# Side-chain substitutions in a minibinder against a human plasminogen kringle domain

The binder covers a surface of the human plasminogen kringle domain where aromatic side chains lie beside an acidic loop, with lysines and arginines around the edge. It is a 72-residue minibinder that meets this surface through its second and third helices.

Target sequence: ECMHCSGENYDGKISKTMSGLECQAWDSQSPHAHGYIPSKFPNKNLKKNYCRNPDRELRPWCFTTDPNKRWELCDIPRC

Starting binder sequence: GGNMSEEEMFRLIKRIALEEAREILSPEERERLLEGLDEFARRILERTREMFEVDPELGRDAATRNIITALR

Predicted complex (target, then binder):
Amino acid sequence: ECMHCSGENYDGKISKTMSGLECQAWDSQSPHAHGYIPSKFPNKNLKKNYCRNPDRELRPWCFTTDPNKRWELCDIPRC
Amino acid sequence: GGNMSEEEMFRLIKRIALEEAREILSPEERERLLEGLDEFARRILERTREMFEVDPELGRDAATRNIITALR
């Protein structure tokens, strides 16, 4: 699984951040409350806890399951 | 909702960039950022405008993340 450019179209299943933290599910508000609600952004593919780039970030990212780290970039290989 | 004008978004982005730069950048790097702050903030605004238009809080969250990533 690899990404093109900034990974805005990445739809793979990597669910760990670059430091090895497991991603929080997009449809969860715990541990981090957020506004990236999958039903509000159906075209952004915010499935499960997969790394995604819904907002033109430089790389895919996710909210983390660590309550002390709100988000982190994901290490997704480039093609 | 609570719409923000482009000028309000621009000013917020510059404020966040300066705050984050104190934590991330060396004094020399901060000086370079200050010299190009308007251009930097314009690029961040272009990347995050969609989120600001959905919700100012979402825009702020996206801008903060984009700024931190760009400064690293």

All structures and all gains or losses in binding are computed, and none has been checked by experiment. Each candidate is made from and compared with the parent, the best design up to that point.

## 1. Position 51

M to L at position 51 is strongly disfavored by the calculation. The methionine, on helix 2, lies against target F41 and D55, whereas the leucine variant cannot be placed reliably. A branched side chain may fit this space less well than a flexible, unbranched one.

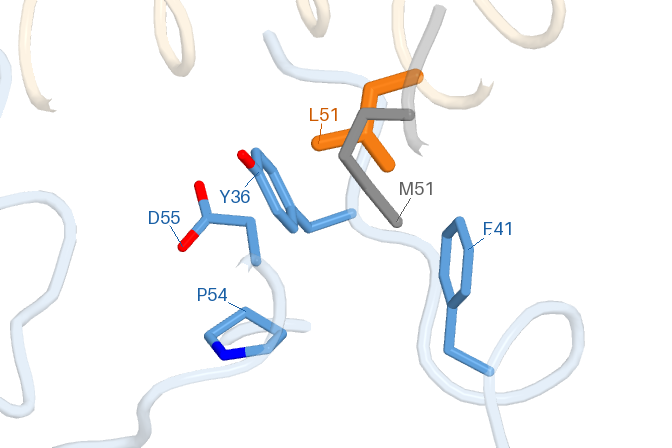
M to L at position 51, with the old side chain in gray, the new one in orange and target Y36, F41, P54 and D55 in blue. The close-ups each come from a single predicted structure, whose polar contacts are dashed; only those that persist from model to model count as bonds in the text.

## 2. Position 58

With L to W at position 58, the candidate is predicted to bind much more weakly. The parent's leucine, on helix 3, rests on target G35, Y36 and F41. No dependable pose emerges with tryptophan, whose indole ring is probably too bulky for this patch.

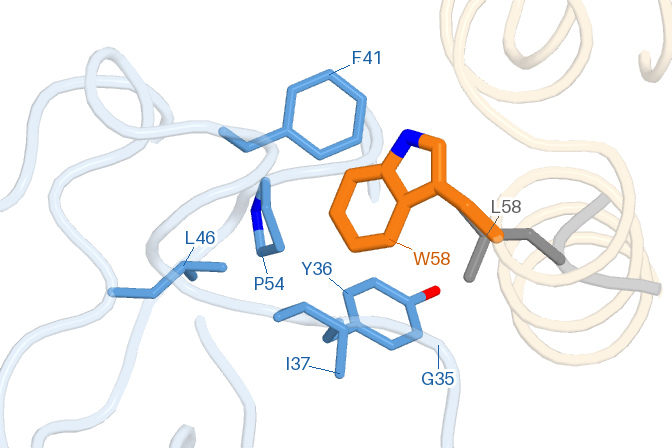
L to W at position 58, with target G35, Y36, I37, F41, L46 and P54.

## 3. Position 47

R to F at position 47 is far inferior by the score. This helix 2 arginine lies along target R56 and hydrogen-bonds to the backbone of target R56 and E57. A phenyl ring cannot donate those bonds, which may explain why the binder's placement becomes uncertain.

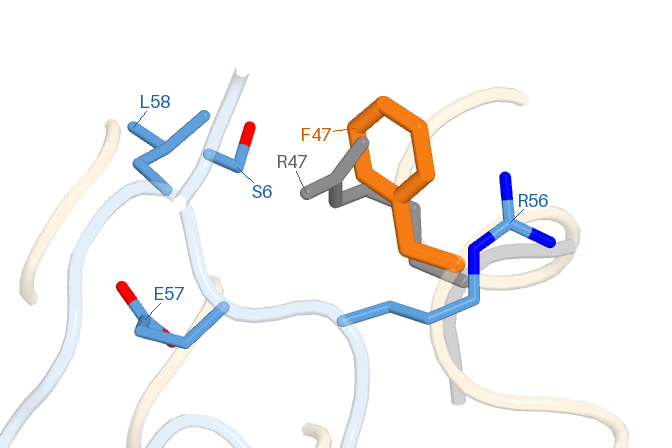
R to F at position 47, with target S6, R56, E57 and L58.

## 4. Positions 46 and 51

The calculation strongly disfavors E to Q at position 46 combined with M to N at position 51. Binder E46 only grazes target R56, while M51 covers target F41 and D55. Losing the methionine's nonpolar bulk is a plausible cause, but the new pose is unreliable and the two effects cannot be separated.

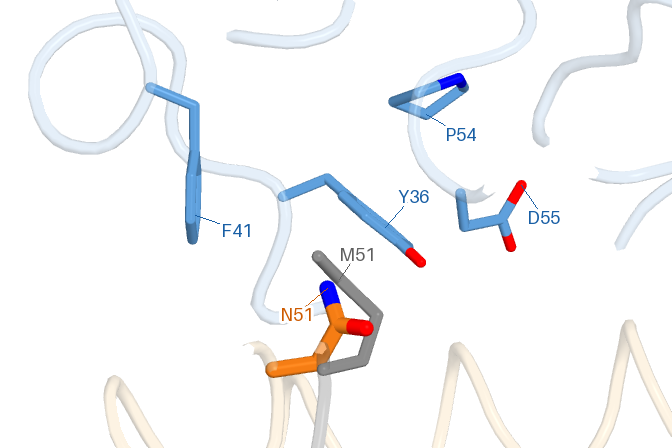
M to N at position 51, with target Y36, F41, P54 and D55.

## 5. Position 69

Much weaker binding is predicted for T to H at position 69. The threonine, on helix 3, hydrogen-bonds to target E57 and fits against target E57 and L58. The histidine variant has no well-defined pose, perhaps because its ring cannot reproduce that compact arrangement.

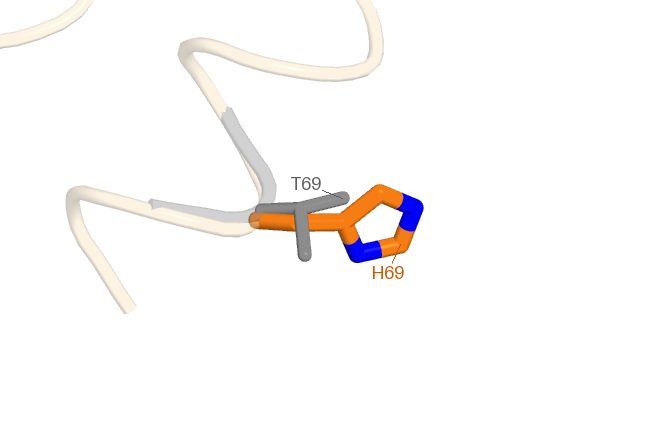
T to H at position 69, with the old binder laid onto the new pose and no target residue near enough to draw.

## 6. Position 62

A to M at position 62 is heavily disfavored by the calculation. The alanine, on helix 3, makes only marginal contact with target Y36 and D55, and the methionine variant yields no trustworthy complex. Light contact need not mean that there is room for a longer side chain.

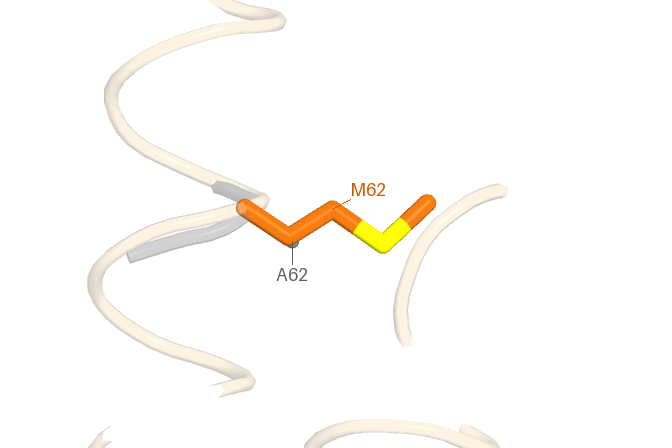
A to M at position 62, with the old binder superimposed on the new pose and no target residue within drawing range.

## 7. Positions 61 and 68

Together, D to E at position 61 and I to K at position 68 are far inferior by the score. On the parent's helix 3, D61 forms a salt bridge with target R70, and I68 rests on target W71. The first substitution conserves charge, while the second puts a charge at a hydrophobic contact. Without a reliable pose, this candidate alone cannot show which is responsible.

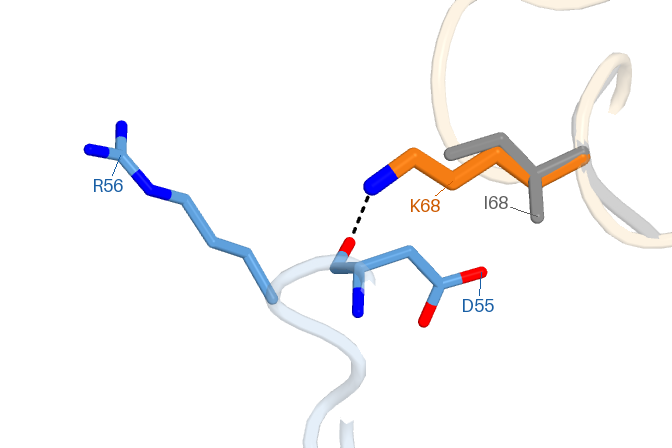
I to K at position 68, with target D55 and R56 and the old binder laid onto the new pose.

## 8. Position 58

With L to V at position 58, the candidate is predicted to bind much more tightly. Valine keeps the contacts with target G35, Y36 and F41. Binder D55 gains a salt bridge to target K40 and binder D61 meets target Y36, although binder R47 loses its hydrogen bond to the target E57 backbone. The shorter side chain may let its neighbors settle more favorably. This candidate becomes the parent.

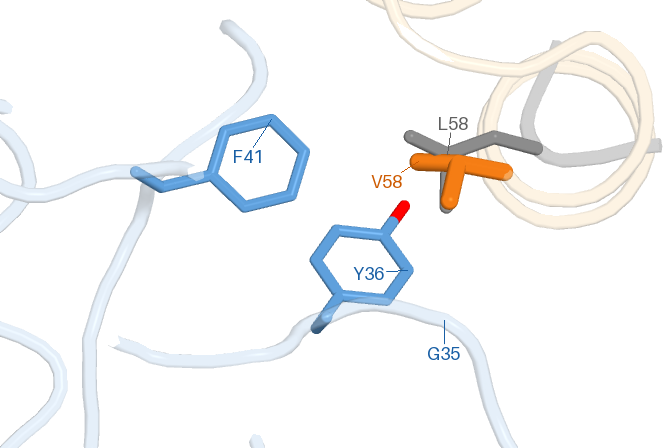
L to V at position 58, with target G35, Y36 and F41.

## 9. Position 68

I to Y at position 68 leaves predicted binding essentially unchanged. Both side chains lie on target W71. Binder M51 adds contacts with target Y36 and P54, binder T69 trades target L58 for W71, and binder R65 loses its packing against target E57. These changes appear to balance, and the parent is kept.

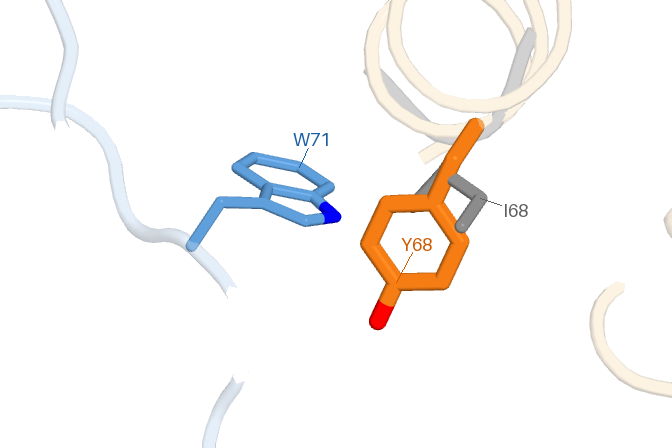
I to Y at position 68, with target W71.

## 10. Positions 46 and 62

E to D at position 46 with A to K at position 62 is strongly disfavored by the calculation. Binder D46 makes a backbone hydrogen bond to target R56, which the glutamate scarcely reaches. Where alanine touches only target D55, lysine forms a salt bridge with it and also contacts target E57, W61 and W71. The binder adopts a different pose, however, so these attractive contacts may come at the expense of the overall fit.

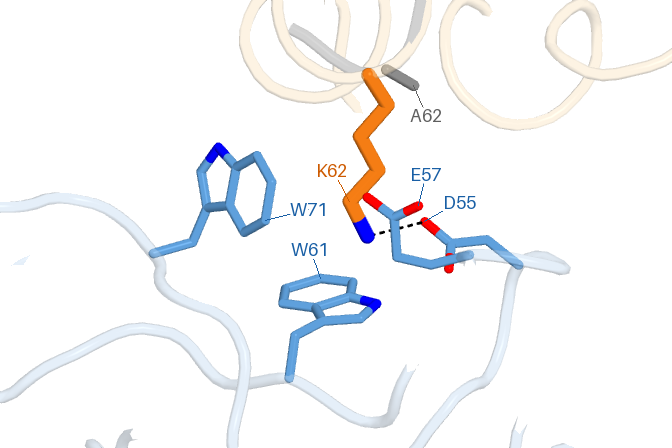
A to K at position 62, with target D55, E57, W61 and W71 and the old binder laid onto the new pose.

## 11. Position 61

D to E at position 61 is far superior by the score. Glutamate preserves the salt bridge to target R70 and the contact with target Y36, and adds target F63. Its extra methylene may make ion pairing and aromatic packing easier to satisfy together. Binder M51 gains target Y36 and P54, and binder A62 makes a backbone hydrogen bond to Y36, while binder R65 and N66 give up some interactions with target E57.

The substitution is carried forward. The result also points to the lysine as the liability in candidate 7, although the parents differ.

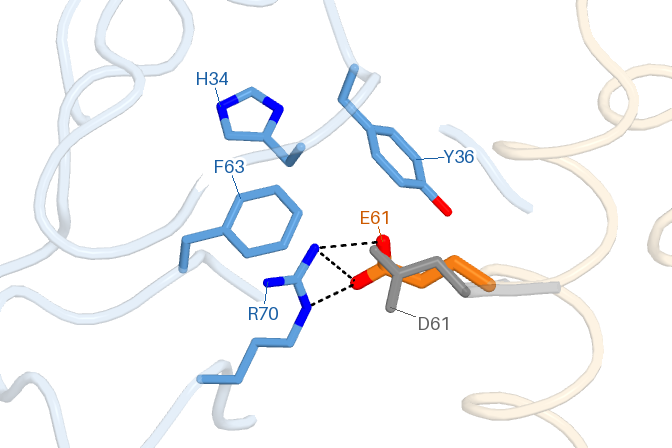
D to E at position 61, with target H34, Y36, F63 and R70.

## 12. Position 58

The reversion V to L at position 58 is predicted to weaken binding greatly. Leucine still touches target G35, Y36 and F41, and binder E46 and R47 gain interactions with the target loop from R56 to L58. However, binder M51 leaves target Y36 and P54, and binder D55 loses target K40. This mirrors candidate 8 and suggests that size at position 58 governs how nearby residues sit.

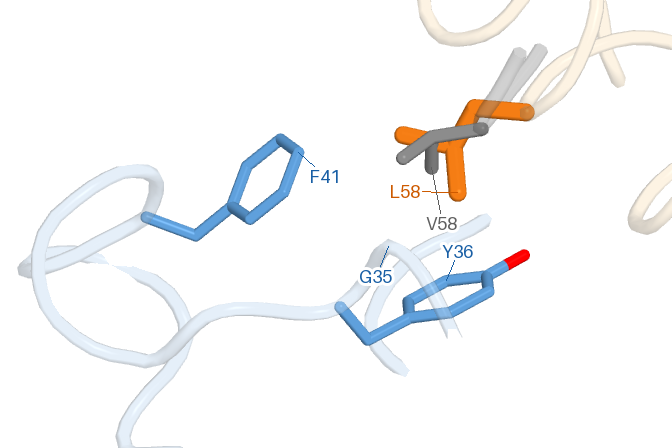
V to L at position 58, with target G35, Y36 and F41.

## 13. Positions 54 and 69

The calculation heavily disfavors V to E at position 54 paired with T to R at position 69. On helix 2, position 54 exchanges nonpolar contact with target F41 for a salt bridge to target K44. At position 69, a salt bridge replaces the hydrogen bond to target E57. The pose shifts, and binder E46 and R47 release target R56 as binder E50 and M51 take it up.

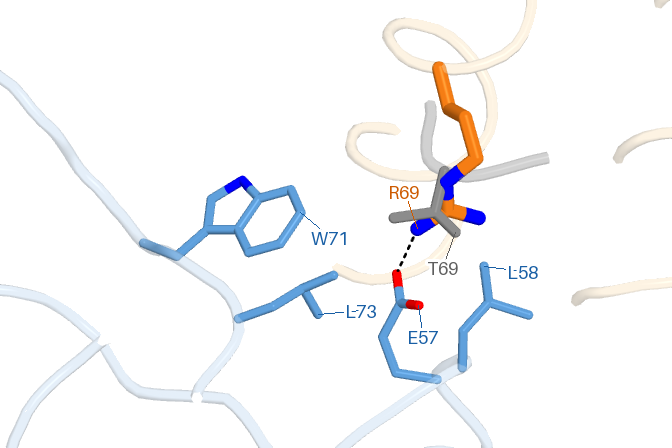
T to R at position 69, with target E57, L58, W71 and L73.

## 14. Position 69

Alone, T to R at position 69 is also far inferior by the score. Arginine pairs with target E57 and touches target L58, but lacks the threonine's packing against E57 and target W71. Binder R47 no longer lies along target R56, and binder M51 and A62 lose interactions with target Y36. As with histidine, a larger side chain seems to disturb the wider interface. The separate effect of glutamate at position 54 remains unknown.

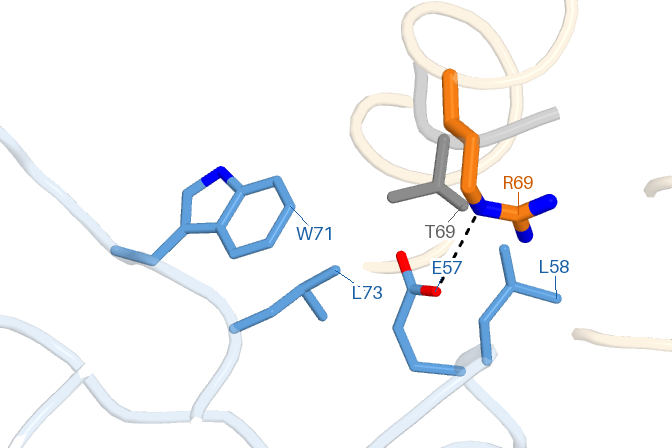
T to R at position 69, shown beside target E57, L58, W71 and L73.

## 15. Positions 58 and 61

Combining V to A at position 58 with E to D at position 61 gives much weaker predicted binding. Alanine retains valine's partners and adds a backbone hydrogen bond to target Y36. Aspartate keeps target R70 and F63 but loses Y36, and binder E46 and R47 lose their hold on target R56. Undoing the substitution of candidate 11 probably contributes, so alanine cannot be judged separately.

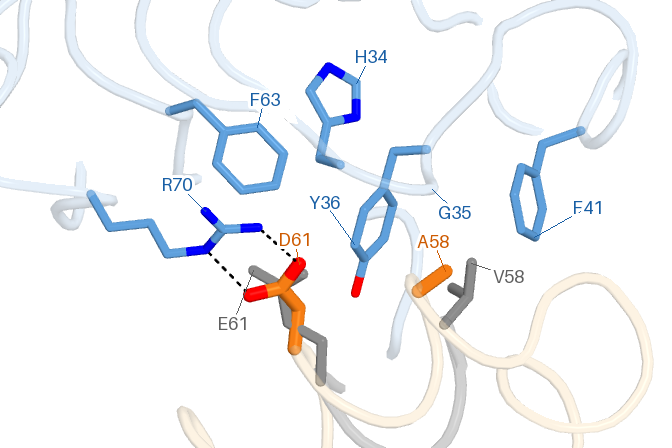
V to A at position 58 and E to D at position 61, with target H34, G35, Y36, F41, F63 and R70.

## 16. Positions 66 and 68

N to Q at position 66 with I to L at position 68 is slightly favored by the calculation. Glutamine, on helix 3, keeps the hydrogen bond to the target D55 backbone and packs against target E57 in place of a backbone hydrogen bond. Leucine rests on target W71, which this parent's isoleucine only brushes. Binder R65 regains its salt bridge to target E57, while a few contacts elsewhere lapse. Both substitutions are retained, and the small gain cannot be assigned to either.

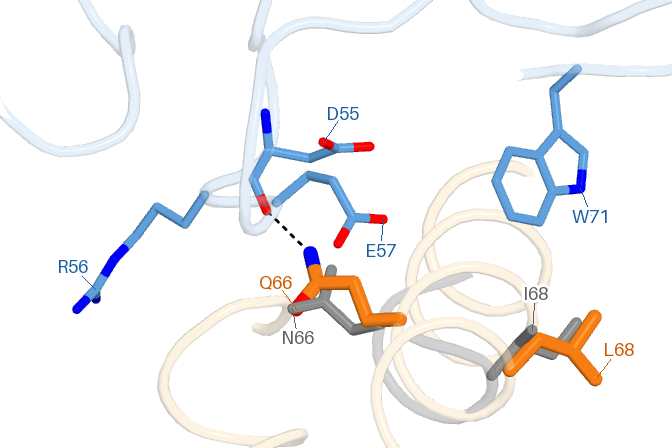
N to Q at position 66 and I to L at position 68, with target D55, R56, E57 and W71.

## The resulting design and what the target favors

Candidate 16 is the best overall. It carries V58, E61, Q66 and L68, has a confidently modelled interface, and is predicted to bind much more tightly than the starting design.

Final binder sequence: GGNMSEEEMFRLIKRIALEEAREILSPEERERLLEGLDEFARRILERTREMFEVDPEVGREAATRQILTALR

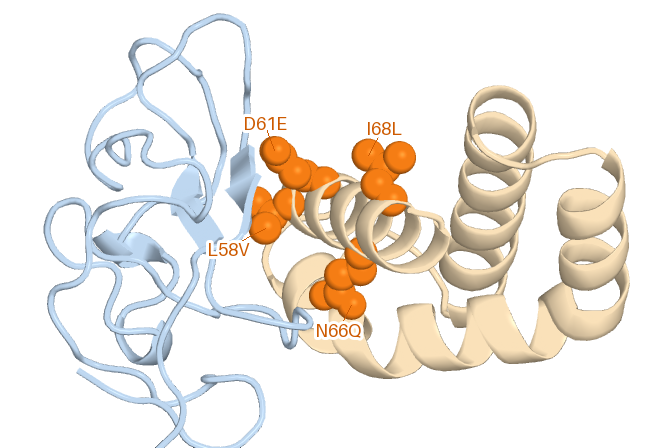
The final complex, with the target in pale blue, the binder in pale orange and side chains that differ from the start as orange spheres.

The predictions favor well-fitted nonpolar cover over target Y36 and F41, provided by a flexible methionine at binder position 51 and a compact valine at 58, alongside V54. They prefer glutamate to aspartate at 61, facing target R70. Along the target loop from D55 to L58, they favor arginine at binder position 47 and small residues at 62 and 69, with an amide at 66. Leucine, isoleucine and tyrosine are all tolerated at 68, opposite target W71. Binder R65 pairs with target D55 and E57 against target W61 and W71, and binder E50 and D55 pair with target K44 and K40 respectively, though these three binder positions are untested.

The calculations argue against added bulk at binder positions 58, 62 and 69, against the tested replacements of R47 and M51, and probably against lysine at 68. They also suggest that a new salt bridge is of little value when it unsettles the rest of the interface.